# Substitutions in a minibinder against a Bacteroidota heavy-metal resistance protein

The target is a heavy-metal resistance protein from Bacteroidota.

Target sequence: MLGKIWFIAIILLGSLSVRAQDCLLGIGVENTEIIIKTFQLNESQIATMEALRGELSVNSKSLEDQIEKLLAEHPQSKEEDLITMGDKYKALQAQLIQVSIEADKSLLEAFNAKQYERYLELCKAAIRKPIFANPMEYETESKEE

Starting binder sequence: QEEEEEKLERLEELARELLQEVPEEAAAAARAGRRSRRRRRIAAQVIEILKKMAAFIIKRLAS

Backbone model:
């Protein structure tokens, strides 16, 4: 019974670091079936995810091109060269992480309240910082007090 | 002298941060499909940079 580890499979998709890292869905992975099954995405949400995957691929490719150019062309013979190149690499890698977070956030914004609550539970279990998103269902009828 | 200590501290910090990131990138690349070759290539290049950083740190500490 305790051997059922559906929640651990999601953690394996995102990243296994036991540090205070962002709780990524990881929609950019090649096989998204774990995401679909874990959150029981409907056809509209799957279509949204595939569109977001396409946009993420374009943005990521541009940043990866810049990273490869940096690592191939930047001087590396002096201590200061390594420091400068390391700083530039971190900035590009941070941008890569950010475009992944924004893609995951956009999918989370299409979740209903139960799907998002499940996401929060999985993030808490993995000791990860959840991506903040406002599920649209909460604002539909509460214009008034 | 103060500048040299600052550079060593910056280099150690960068190496530590890159060392934390490489295992996660390598694991993601191993599971990823068509883009994994590129990510593995980038991860390998970062590992080579880490080796160069370590060599400088060791040389500075051994002197």
């Amino acid at each position: 019974m305790l051997g059922k580890i559906w929640f651990i499979a999601i953690i394996l998709l995102g990243s296994l670091s036991v540090r205070a890292q962002d709780c990524l869905l990881g929609i950019g992975v090649e096989n998204t079936e774990i995401i679909i099954k874990t959150f029981q995405l409907n056809e509209s949400q799957i279509a949204t995810m595939e569109a977001l995957r396409g946009e993420l691929s374009v943005n990521s490719k541009s940043l990866e091109d810049q990273i490869e150019k940096l690592l191939a062309e930047h001087p590396q013979s002096k201590e200061e060269d390594l420091i400068t190149m390391g700083d530039k690499y971190k900035a590009l890698q941070a941008q890569l992480i950010q475009v992944s977070i924004e893609a995951d956030k956009s999918l989370l914004e299409a979740f209903n309240a139960k799907q998002y609550e499940r996401y929060l539970e999985l993030c808490k279990a993995a000791i990860r910082k959840p991506i903040f998103a406002n599920p649209m269902e909460y604002e539909t009828e509460s214009k008034e007090e | 002298q103060e500048e040299e200590e600052e550079k060593l501290e910056r280099l150690e910090e960068l190496a530590r941060e890159l060392l934390q990131e490489v295992p996660e990138e390598a694991a993601a690349a191993a599971r990823a499909g068509r883009r994994s070759r590129r990510r593995r290539r980038i991860a390998a290049q970062v590992i080579e940079i880490l080796k160069k950083m370590a060599a400088f740190i060791i040389k500075r500490l051994a002197s």

All structures and binding outcomes here come from computation, not measurement.

## Trial 1: Glu17→Ile/Ile42→Val/Ile49→Gln

With Glu17→Ile/Ile42→Val/Ile49→Gln applied, predicted binding falls far below that of the parent sequence (the best design so far, here the starting one). In the parent, binder Glu17 forms a salt bridge with target Lys90, Ile42 rests on target Ile67 and Glu68, and Ile49 on target Leu71 and Met85. The variant cannot be placed reliably, but losing a charge pair and nonpolar surface together plausibly hurts.

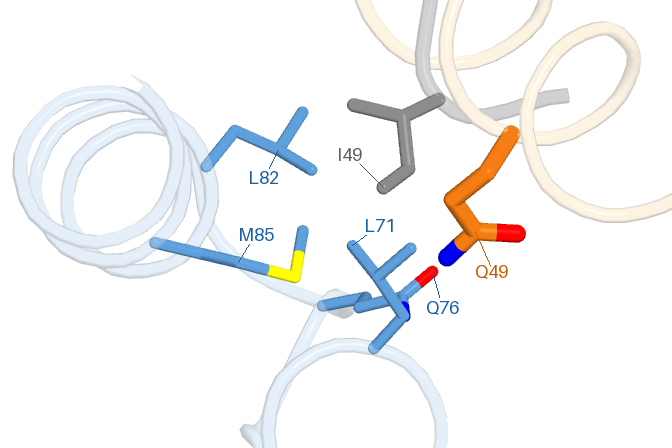
Ile49→Gln overlaid on the parent pose near target Leu71, Leu82 and Met85, with the old side chain gray, the new one orange and target residues blue. Each close-up shows one of several predicted models, with close polar atoms joined by dashes; some don't hold up in repeat predictions, and the text doesn't count them.

## Trial 2: Arg38→Glu/Arg60→Lys

The binder bearing Arg38→Glu/Arg60→Lys is predicted to perform like the parent sequence, which stays. Binder Arg38 pairs with target Glu64, Asp65 and Glu68 but lies near target Lys61. Glu38 reverses this, pairing with the lysine while facing the acids. Lys60 loses the bridge to target Glu79. New packing by binder Arg39 and Ile49 may offset these losses.

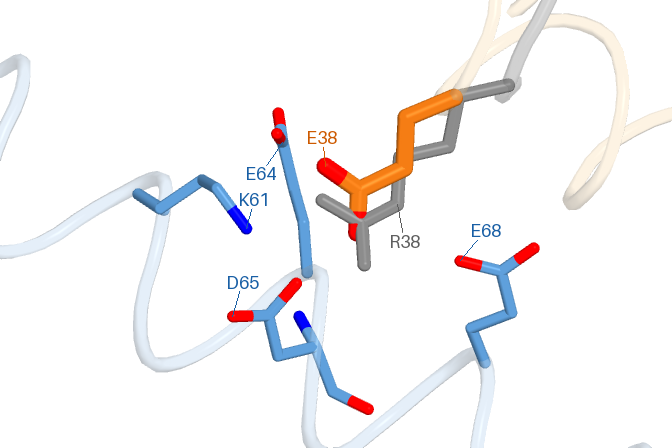
Arg38→Glu among target Lys61, Glu64, Asp65 and Glu68.

## Trial 3: Lys7→Ser/Leu18→Phe/Arg35→Glu/Arg60→Ala

Lys7→Ser/Leu18→Phe/Arg35→Glu/Arg60→Ala leaves a much weaker predicted binder and is discarded. Binder Lys7, Arg35 and Arg60 normally bridge to target Glu80, Glu64 and Glu79, respectively, while Leu18 lies against target Tyr89. No dependable pose emerges, so lost charge pairing and crowding at the tyrosine are only possible causes.

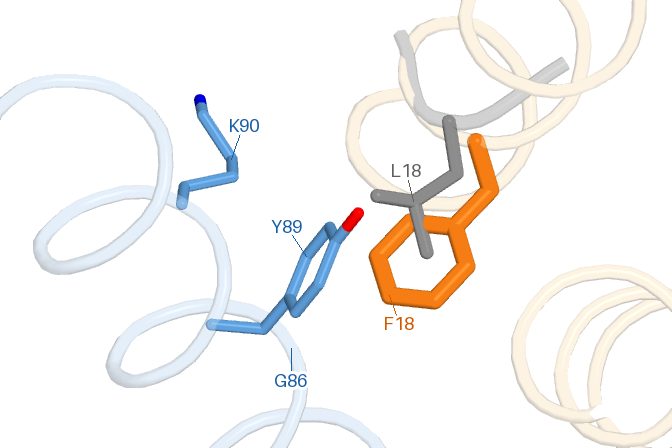
Leu18→Phe overlaid on the parent pose beside target Gly86, Tyr89 and Lys90.

## Trial 4: Lys7→Ala/Leu14→Met/Leu18→Glu/Glu21→Leu

With Lys7→Ala/Leu14→Met/Leu18→Glu/Glu21→Leu applied, binding is expected to drop sharply, and the parent sequence stands. Along the binder's first helix, Lys7 meets target Glu80 and Ile83, Leu14 covers target Ile83, Gly86, Asp87 and Lys90, and Glu21 grazes target Tyr89 and Gln93. The variant's placement is uncertain. Putting a charge where Leu18 meets the tyrosine could be costly, though no substitution is isolated.

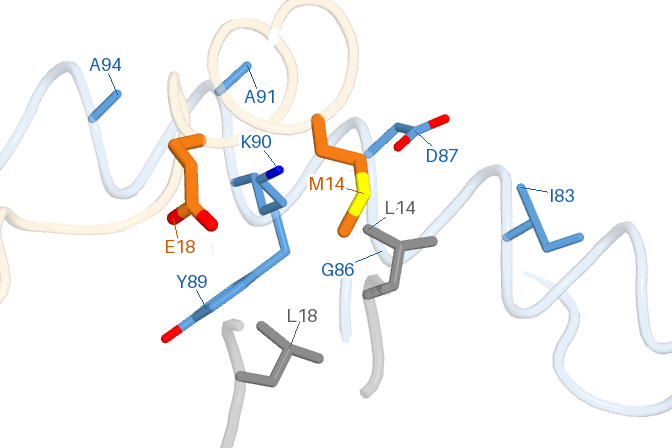
Leu14→Met/Leu18→Glu overlaid on the parent pose near target Ile83, Asp87, Tyr89 and Lys90.

## Trial 5: Glu17→Arg/Arg38→Gln/Arg41→Met

The binder bearing Glu17→Arg/Arg38→Gln/Arg41→Met underperforms the parent sequence in the prediction and is dropped. Binder position 17 now has the same charge as its former partner, target Lys90, and positions 38 and 41 lose the charges that engage the target's acidic patch around Glu68. Poorer charge complementarity is likely, but there is no trustworthy pose to confirm it.

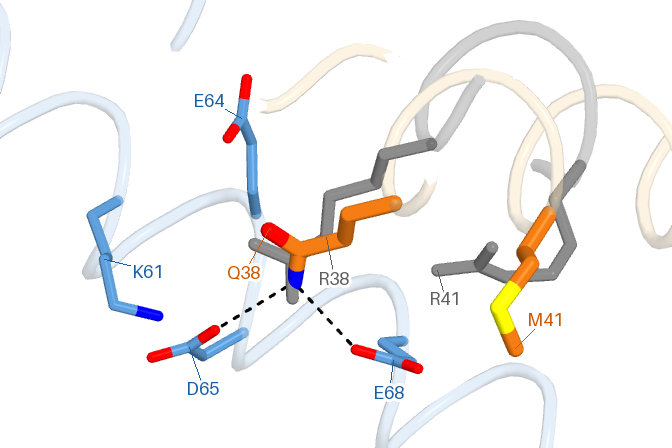
Arg38→Gln/Arg41→Met with target Lys61, Glu64, Asp65 and Glu68.

## Trial 6: Glu21→Gln/Ala32→Asn

Glu21→Gln/Ala32→Asn leaves predicted binding about equally good and is not adopted. Before and after, binder position 21 only brushes target Tyr89 and Gln93, and position 32 skims the target loop around Glu30. Neither amide gains a firm contact, which may explain the tie.

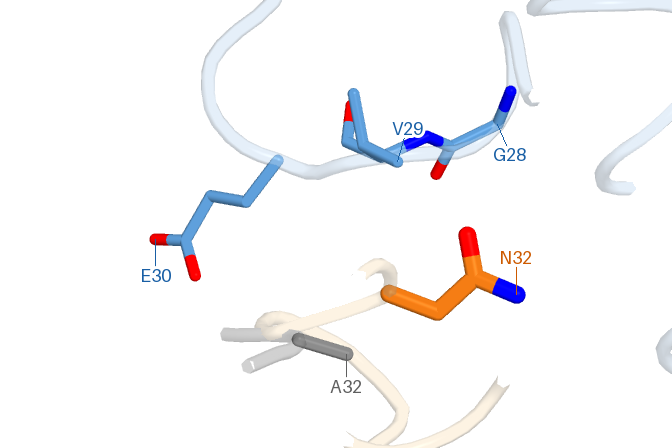
Ala32→Asn beside target Gly28, Val29 and Glu30.

## Trial 7: Leu18→Val/Arg31→His/Arg34→Gln

With Leu18→Val/Arg31→His/Arg34→Gln applied, computed binding is reduced, so the parent sequence remains. Binder Val18 still meets target Tyr89, position 31 still lacks a steady partner, and position 34 still grazes target Glu30. Valine may cover the ring less fully, but the contacts do not clearly explain the loss.

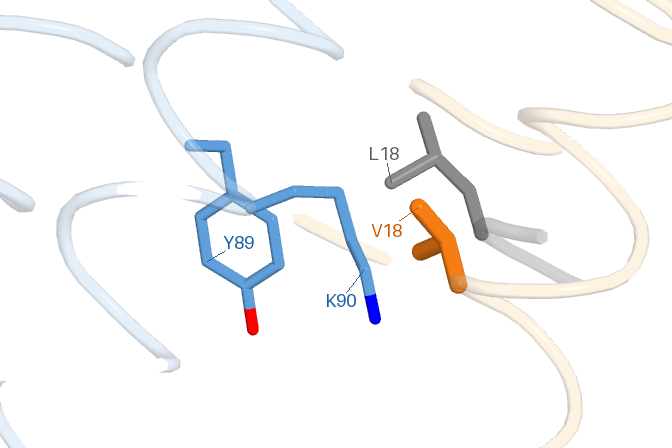
Leu18→Val beside target Tyr89 and Lys90.

## Trial 8: Arg35→Lys/Arg38→Lys

The binder bearing Arg35→Lys/Arg38→Lys is predicted to roughly match the parent sequence and is not kept. In the binder's loop, position 35 lets go of target Lys61 and Glu64. Lys38 retains a salt bridge only to target Asp65, while still lying against Glu64 and Glu68. The wider arginine network appears dispensable.

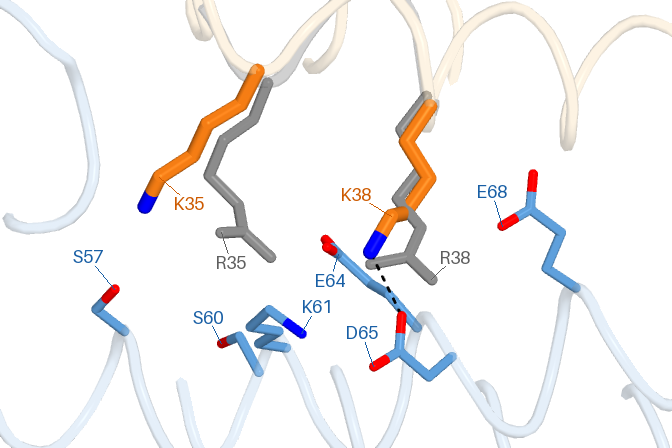
Arg35→Lys/Arg38→Lys near target Lys61, Glu64, Asp65 and Glu68.

## Trial 9: Leu18→Gly/Phe56→Leu

Leu18→Gly/Phe56→Leu leaves a weaker binder in the model and is rejected. Binder Gly18 loses target Tyr89, and Leu56 keeps target Glu79 and Leu82 but loses Lys78. The pose shifts, and binder Arg35 no longer bridges to target Glu64. Glycine removes packing surface and tends to destabilize helices, making it a plausible contributor.

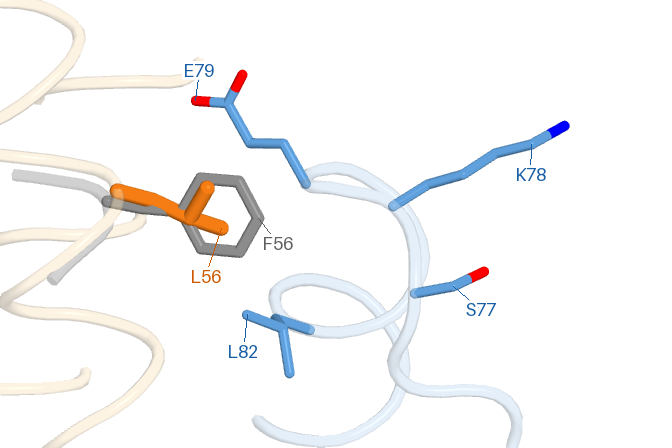
Phe56→Leu near target Lys78, Glu79 and Leu82.

## Trial 10: Glu21→Ser/Glu25→Asn/Ala32→Met/Arg38→Lys

With Glu21→Ser/Glu25→Asn/Ala32→Met/Arg38→Lys applied, predicted binding is enhanced, and this becomes the parent sequence. Where binder Glu21 only brushes target Tyr89 and Gln93, Ser21 nestles against both and hydrogen-bonds to the tyrosine. Asn25 preserves the hydrogen bond to target Gln93 and also bonds to Tyr89.

Binder Met32 makes only glancing contacts, and Lys38 pairs with target Asp65, as in the neutral trial 8. The shorter, uncharged residues around the tyrosine therefore seem the likeliest source of the gain, although neither is tested alone.

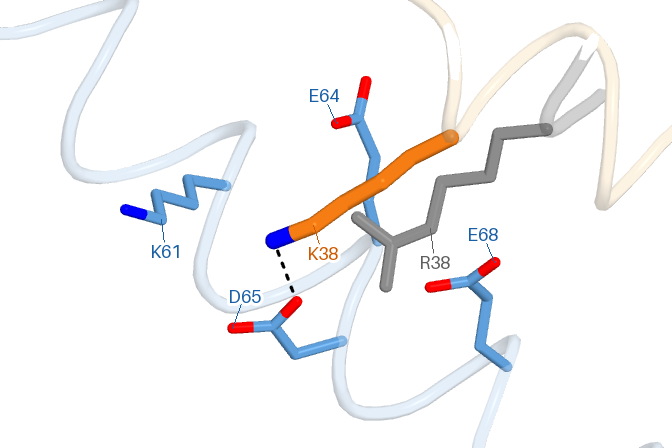
Arg38→Lys among target Lys61, Glu64, Asp65 and Glu68.

## Trial 11: Ile49→Val/Phe56→His

The binder bearing Ile49→Val/Phe56→His is predicted to outperform the parent sequence and replaces it. On the binder's second helix, Val49 keeps target Met85 but gives up Leu71, while His56 keeps target Glu79 and Leu82 but gives up Lys78. An unfavorable approach between binder Arg10 and target Lys90 also disappears. Smaller side chains may seat the helices better, though the contacts leave the cause open.

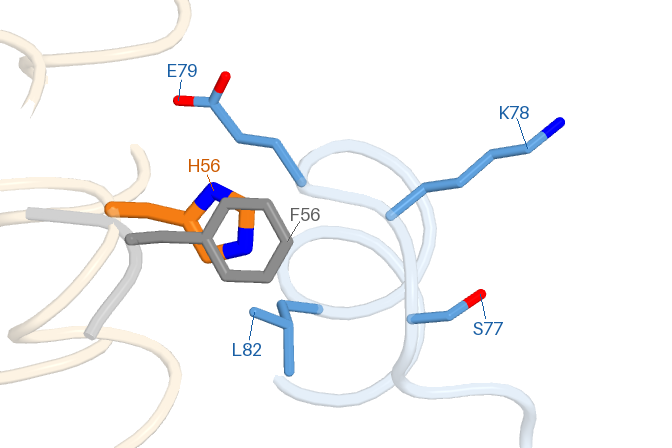
Phe56→His near target Lys78, Glu79 and Leu82.

## Trial 12: Leu11→Gln/Arg35→Lys/Lys51→Ala

Leu11→Gln/Arg35→Lys/Lys51→Ala leaves a far weaker predicted binder and is discarded. Binder Gln11 stays on target Ile83 but loses Glu79, whereas positions 35 and 51 have little or no contact either way. Binder Glu13 also loses its bridge to target Lys90, and Leu14 parts from target Asp87. A polar amide against the nonpolar isoleucine is the leading suspect.

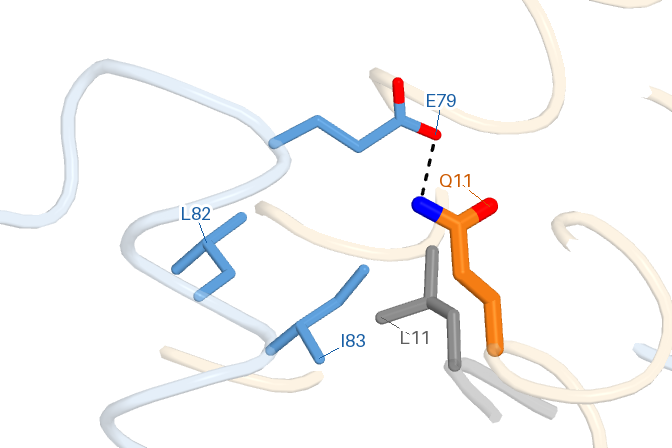
Leu11→Gln beside target Glu79, Leu82 and Ile83.

## Trial 13: Ile42→Ser/Val46→Ile/Ala54→Pro

With Ile42→Ser/Val46→Ile/Ala54→Pro applied, modelled binding is greatly reduced, and the parent sequence stays. In the parent, binder Ile42 sits on target Glu64, Ile67 and Glu68, Val46 on target Tyr89, and Ala54 on target Trp6. The variant has no reliable placement. Serine sacrifices nonpolar surface, and proline may disrupt the binder's second helix because it cannot donate a backbone hydrogen bond.

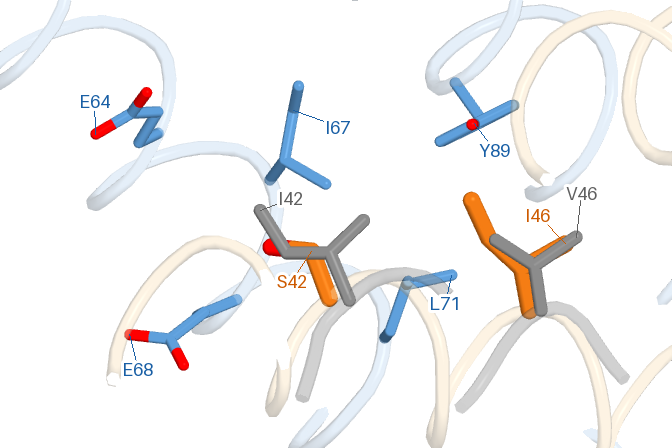
Ile42→Ser/Val46→Ile overlaid on the parent pose near target Ile67, Glu68, Leu71 and Tyr89.

## Trial 14: Ile42→Phe/Val49→Ile

The binder bearing Ile42→Phe/Val49→Ile is computed to underperform the parent sequence and is dropped. Binder Phe42 additionally reaches target Leu71, and Ile49 stays on target Met85. However, binder Lys7, Glu13 and Leu14 lose contacts with target Ile83, Lys90 and Asp87, respectively. Extra bulk on the second helix may lever the first away.

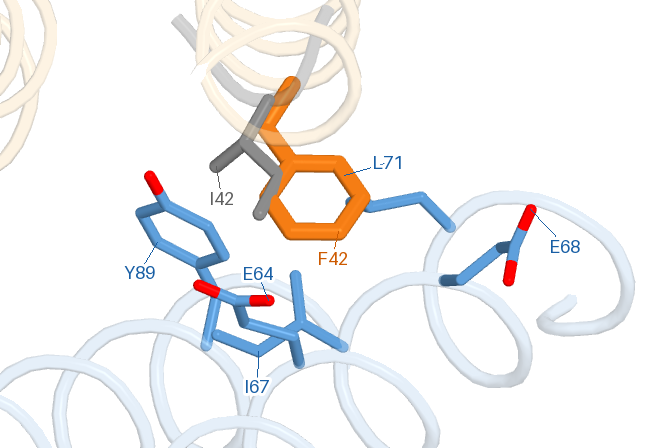
Ile42→Phe among target Glu64, Ile67, Glu68 and Leu71.

## Trial 15: Leu11→Asn/Arg16→Lys/Met53→Phe/His56→Tyr

Leu11→Asn/Arg16→Lys/Met53→Phe/His56→Tyr leaves predicted binding much weaker, with no convincing pose, and is rejected. In the parent sequence, binder Leu11 covers target Glu79 and Ile83, Met53 and His56 share target Leu82, and Arg16 is peripheral. A polar residue at position 11 again accompanies a large loss, although the new rings could also crowd the target leucine.

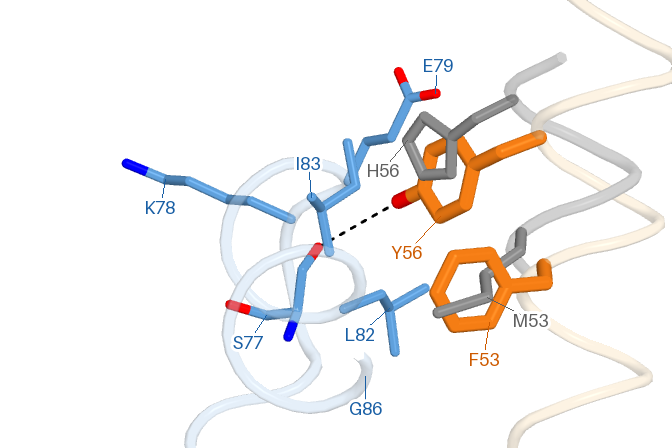
Met53→Phe/His56→Tyr near target Glu79, Leu82 and Ile83.

## Trial 16: Arg16→Lys/Arg35→Asn/Ala43→Ile

With Arg16→Lys/Arg35→Asn/Ala43→Ile applied, binding is expected to improve, and all three are carried forward. Binder Lys16 settles against target Leu12, where arginine only skims target Leu13 and Ser17. Asn35 and Ile43 have no steady target partner. Elsewhere, binder Gln45 gains a hydrogen bond to the backbone of target Glu68, while Arg39 loses packing against target Glu64. The benefit may be partly indirect and cannot be assigned to one substitution.

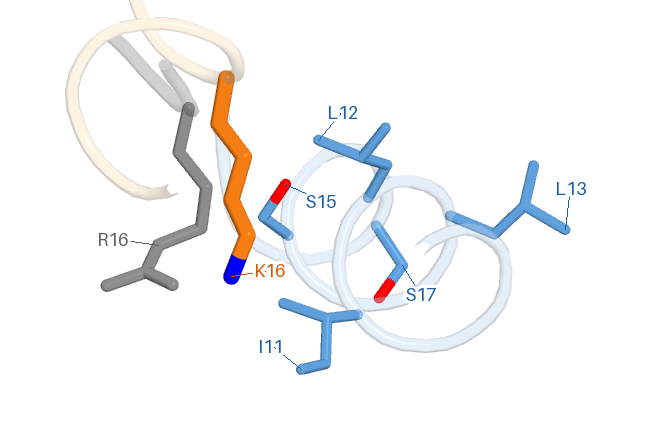
Arg16→Lys near target Leu12, Leu13 and Ser17.

## Trial 17: Glu24→Val/Arg41→Lys

The binder bearing Glu24→Val/Arg41→Lys performs like the parent sequence in the prediction and is not adopted. Binder position 24 trades a salt bridge with target Arg19 for nonpolar contact with target Ile97, apparently an even exchange. Lys41 preserves the bridge to target Glu68, suggesting that either positive residue serves.

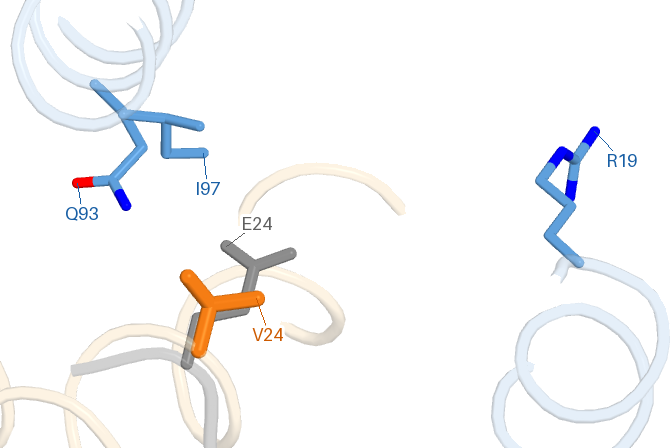
Glu24→Val with target Arg19, Gln93 and Ile97.

## Trial 18: Lys16→Arg/Leu18→Lys/Arg31→Phe/Arg34→Gln

Lys16→Arg/Leu18→Lys/Arg31→Phe/Arg34→Gln leaves a far weaker modelled binder, and the parent sequence holds. In the parent, binder Lys16 touches target Leu12, Leu18 lies on target Tyr89, and Arg31 and Arg34 hold target Glu30 through backbone hydrogen bonds and an Arg34 salt bridge. The new pose is unresolved, but a charge against the tyrosine and the loss of that bridge could both matter.

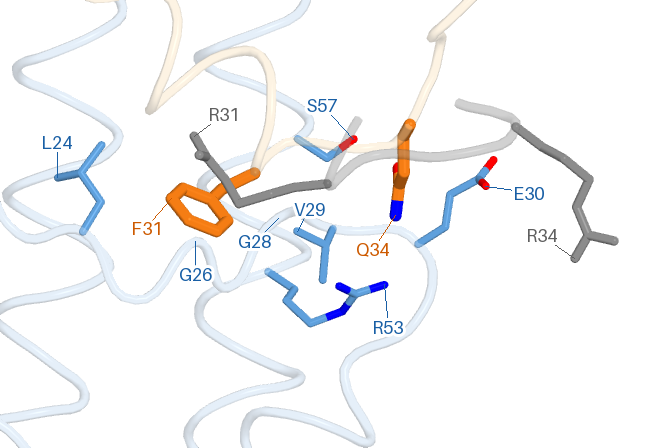
Arg31→Phe/Arg34→Gln near target Gly28, Val29, Glu30 and Arg53.

## Trial 19: Leu14→Gln/Lys52→Val

With Leu14→Gln/Lys52→Val applied, predicted binding is roughly maintained, and the parent sequence is retained. Binder Gln14 stays on target Gly86 and replaces leucine's other packing with hydrogen bonds to target Asp87 and the Ile83 backbone. Val52 keeps target Leu82 but loses the hydrogen bond to target Gln76. The glutamine is probably tolerated because its amide finds partners.

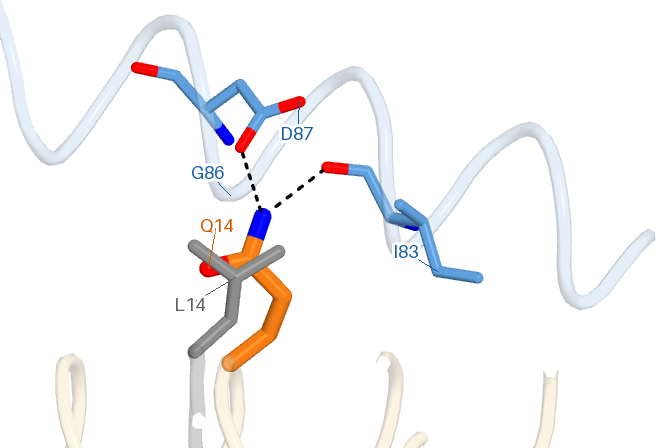
Leu14→Gln beside target Ile83, Gly86 and Asp87.

## The resulting design and the target's preferences

The best design comes from trial 16 and is predicted to bind far better than the start. It carries Arg16→Lys/Glu21→Ser/Glu25→Asn/Ala32→Met/Arg35→Asn/Arg38→Lys/Ala43→Ile/Ile49→Val/Phe56→His.

Final binder sequence: QEEEEEKLERLEELAKELLQSVPENAAAAARMGRNSRKRRRIIAQVIEVLKKMAAHIIKRLAS

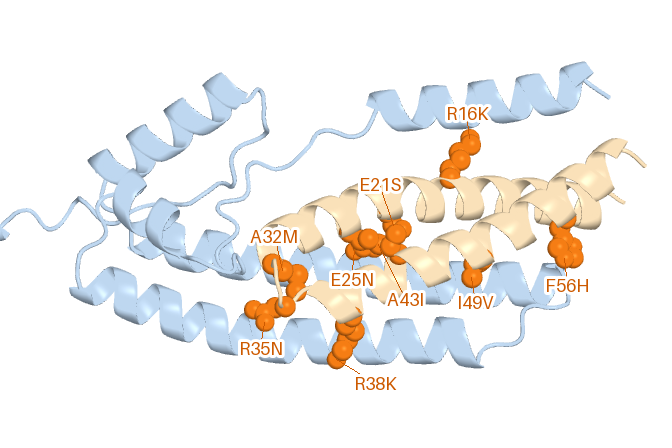
The final complex, with the target pale blue, the binder pale orange and side chains that differ from the start as orange spheres.

The predictions favor a core of moderately sized nonpolar side chains: binder Leu11 on target Ile83, Leu18 and Val46 on target Tyr89, Ile42 on target Ile67, Val49 on target Met85, and Met53 on target Leu82. Valine at binder position 49 with histidine at 56 fares better than the larger original pair, and position 14 appears to accept leucine or a hydrogen-bonding glutamine.

Around this core, they favor small, neutral polar residues at binder positions 21 and 25, facing target Tyr89 and Gln93. Positive residues at binder positions 38, 39 and 41 complement target Asp65, Glu64 and Glu68, although 38 tolerates even a charge reversal in one variant.

Because substitutions always come in groups, the cautions are inferences. On the binder, the predictions disfavor replacing Leu18, making position 11 polar, adding bulk at 42 and 49 together, placing proline in the second helix, and removing several interface charges at once.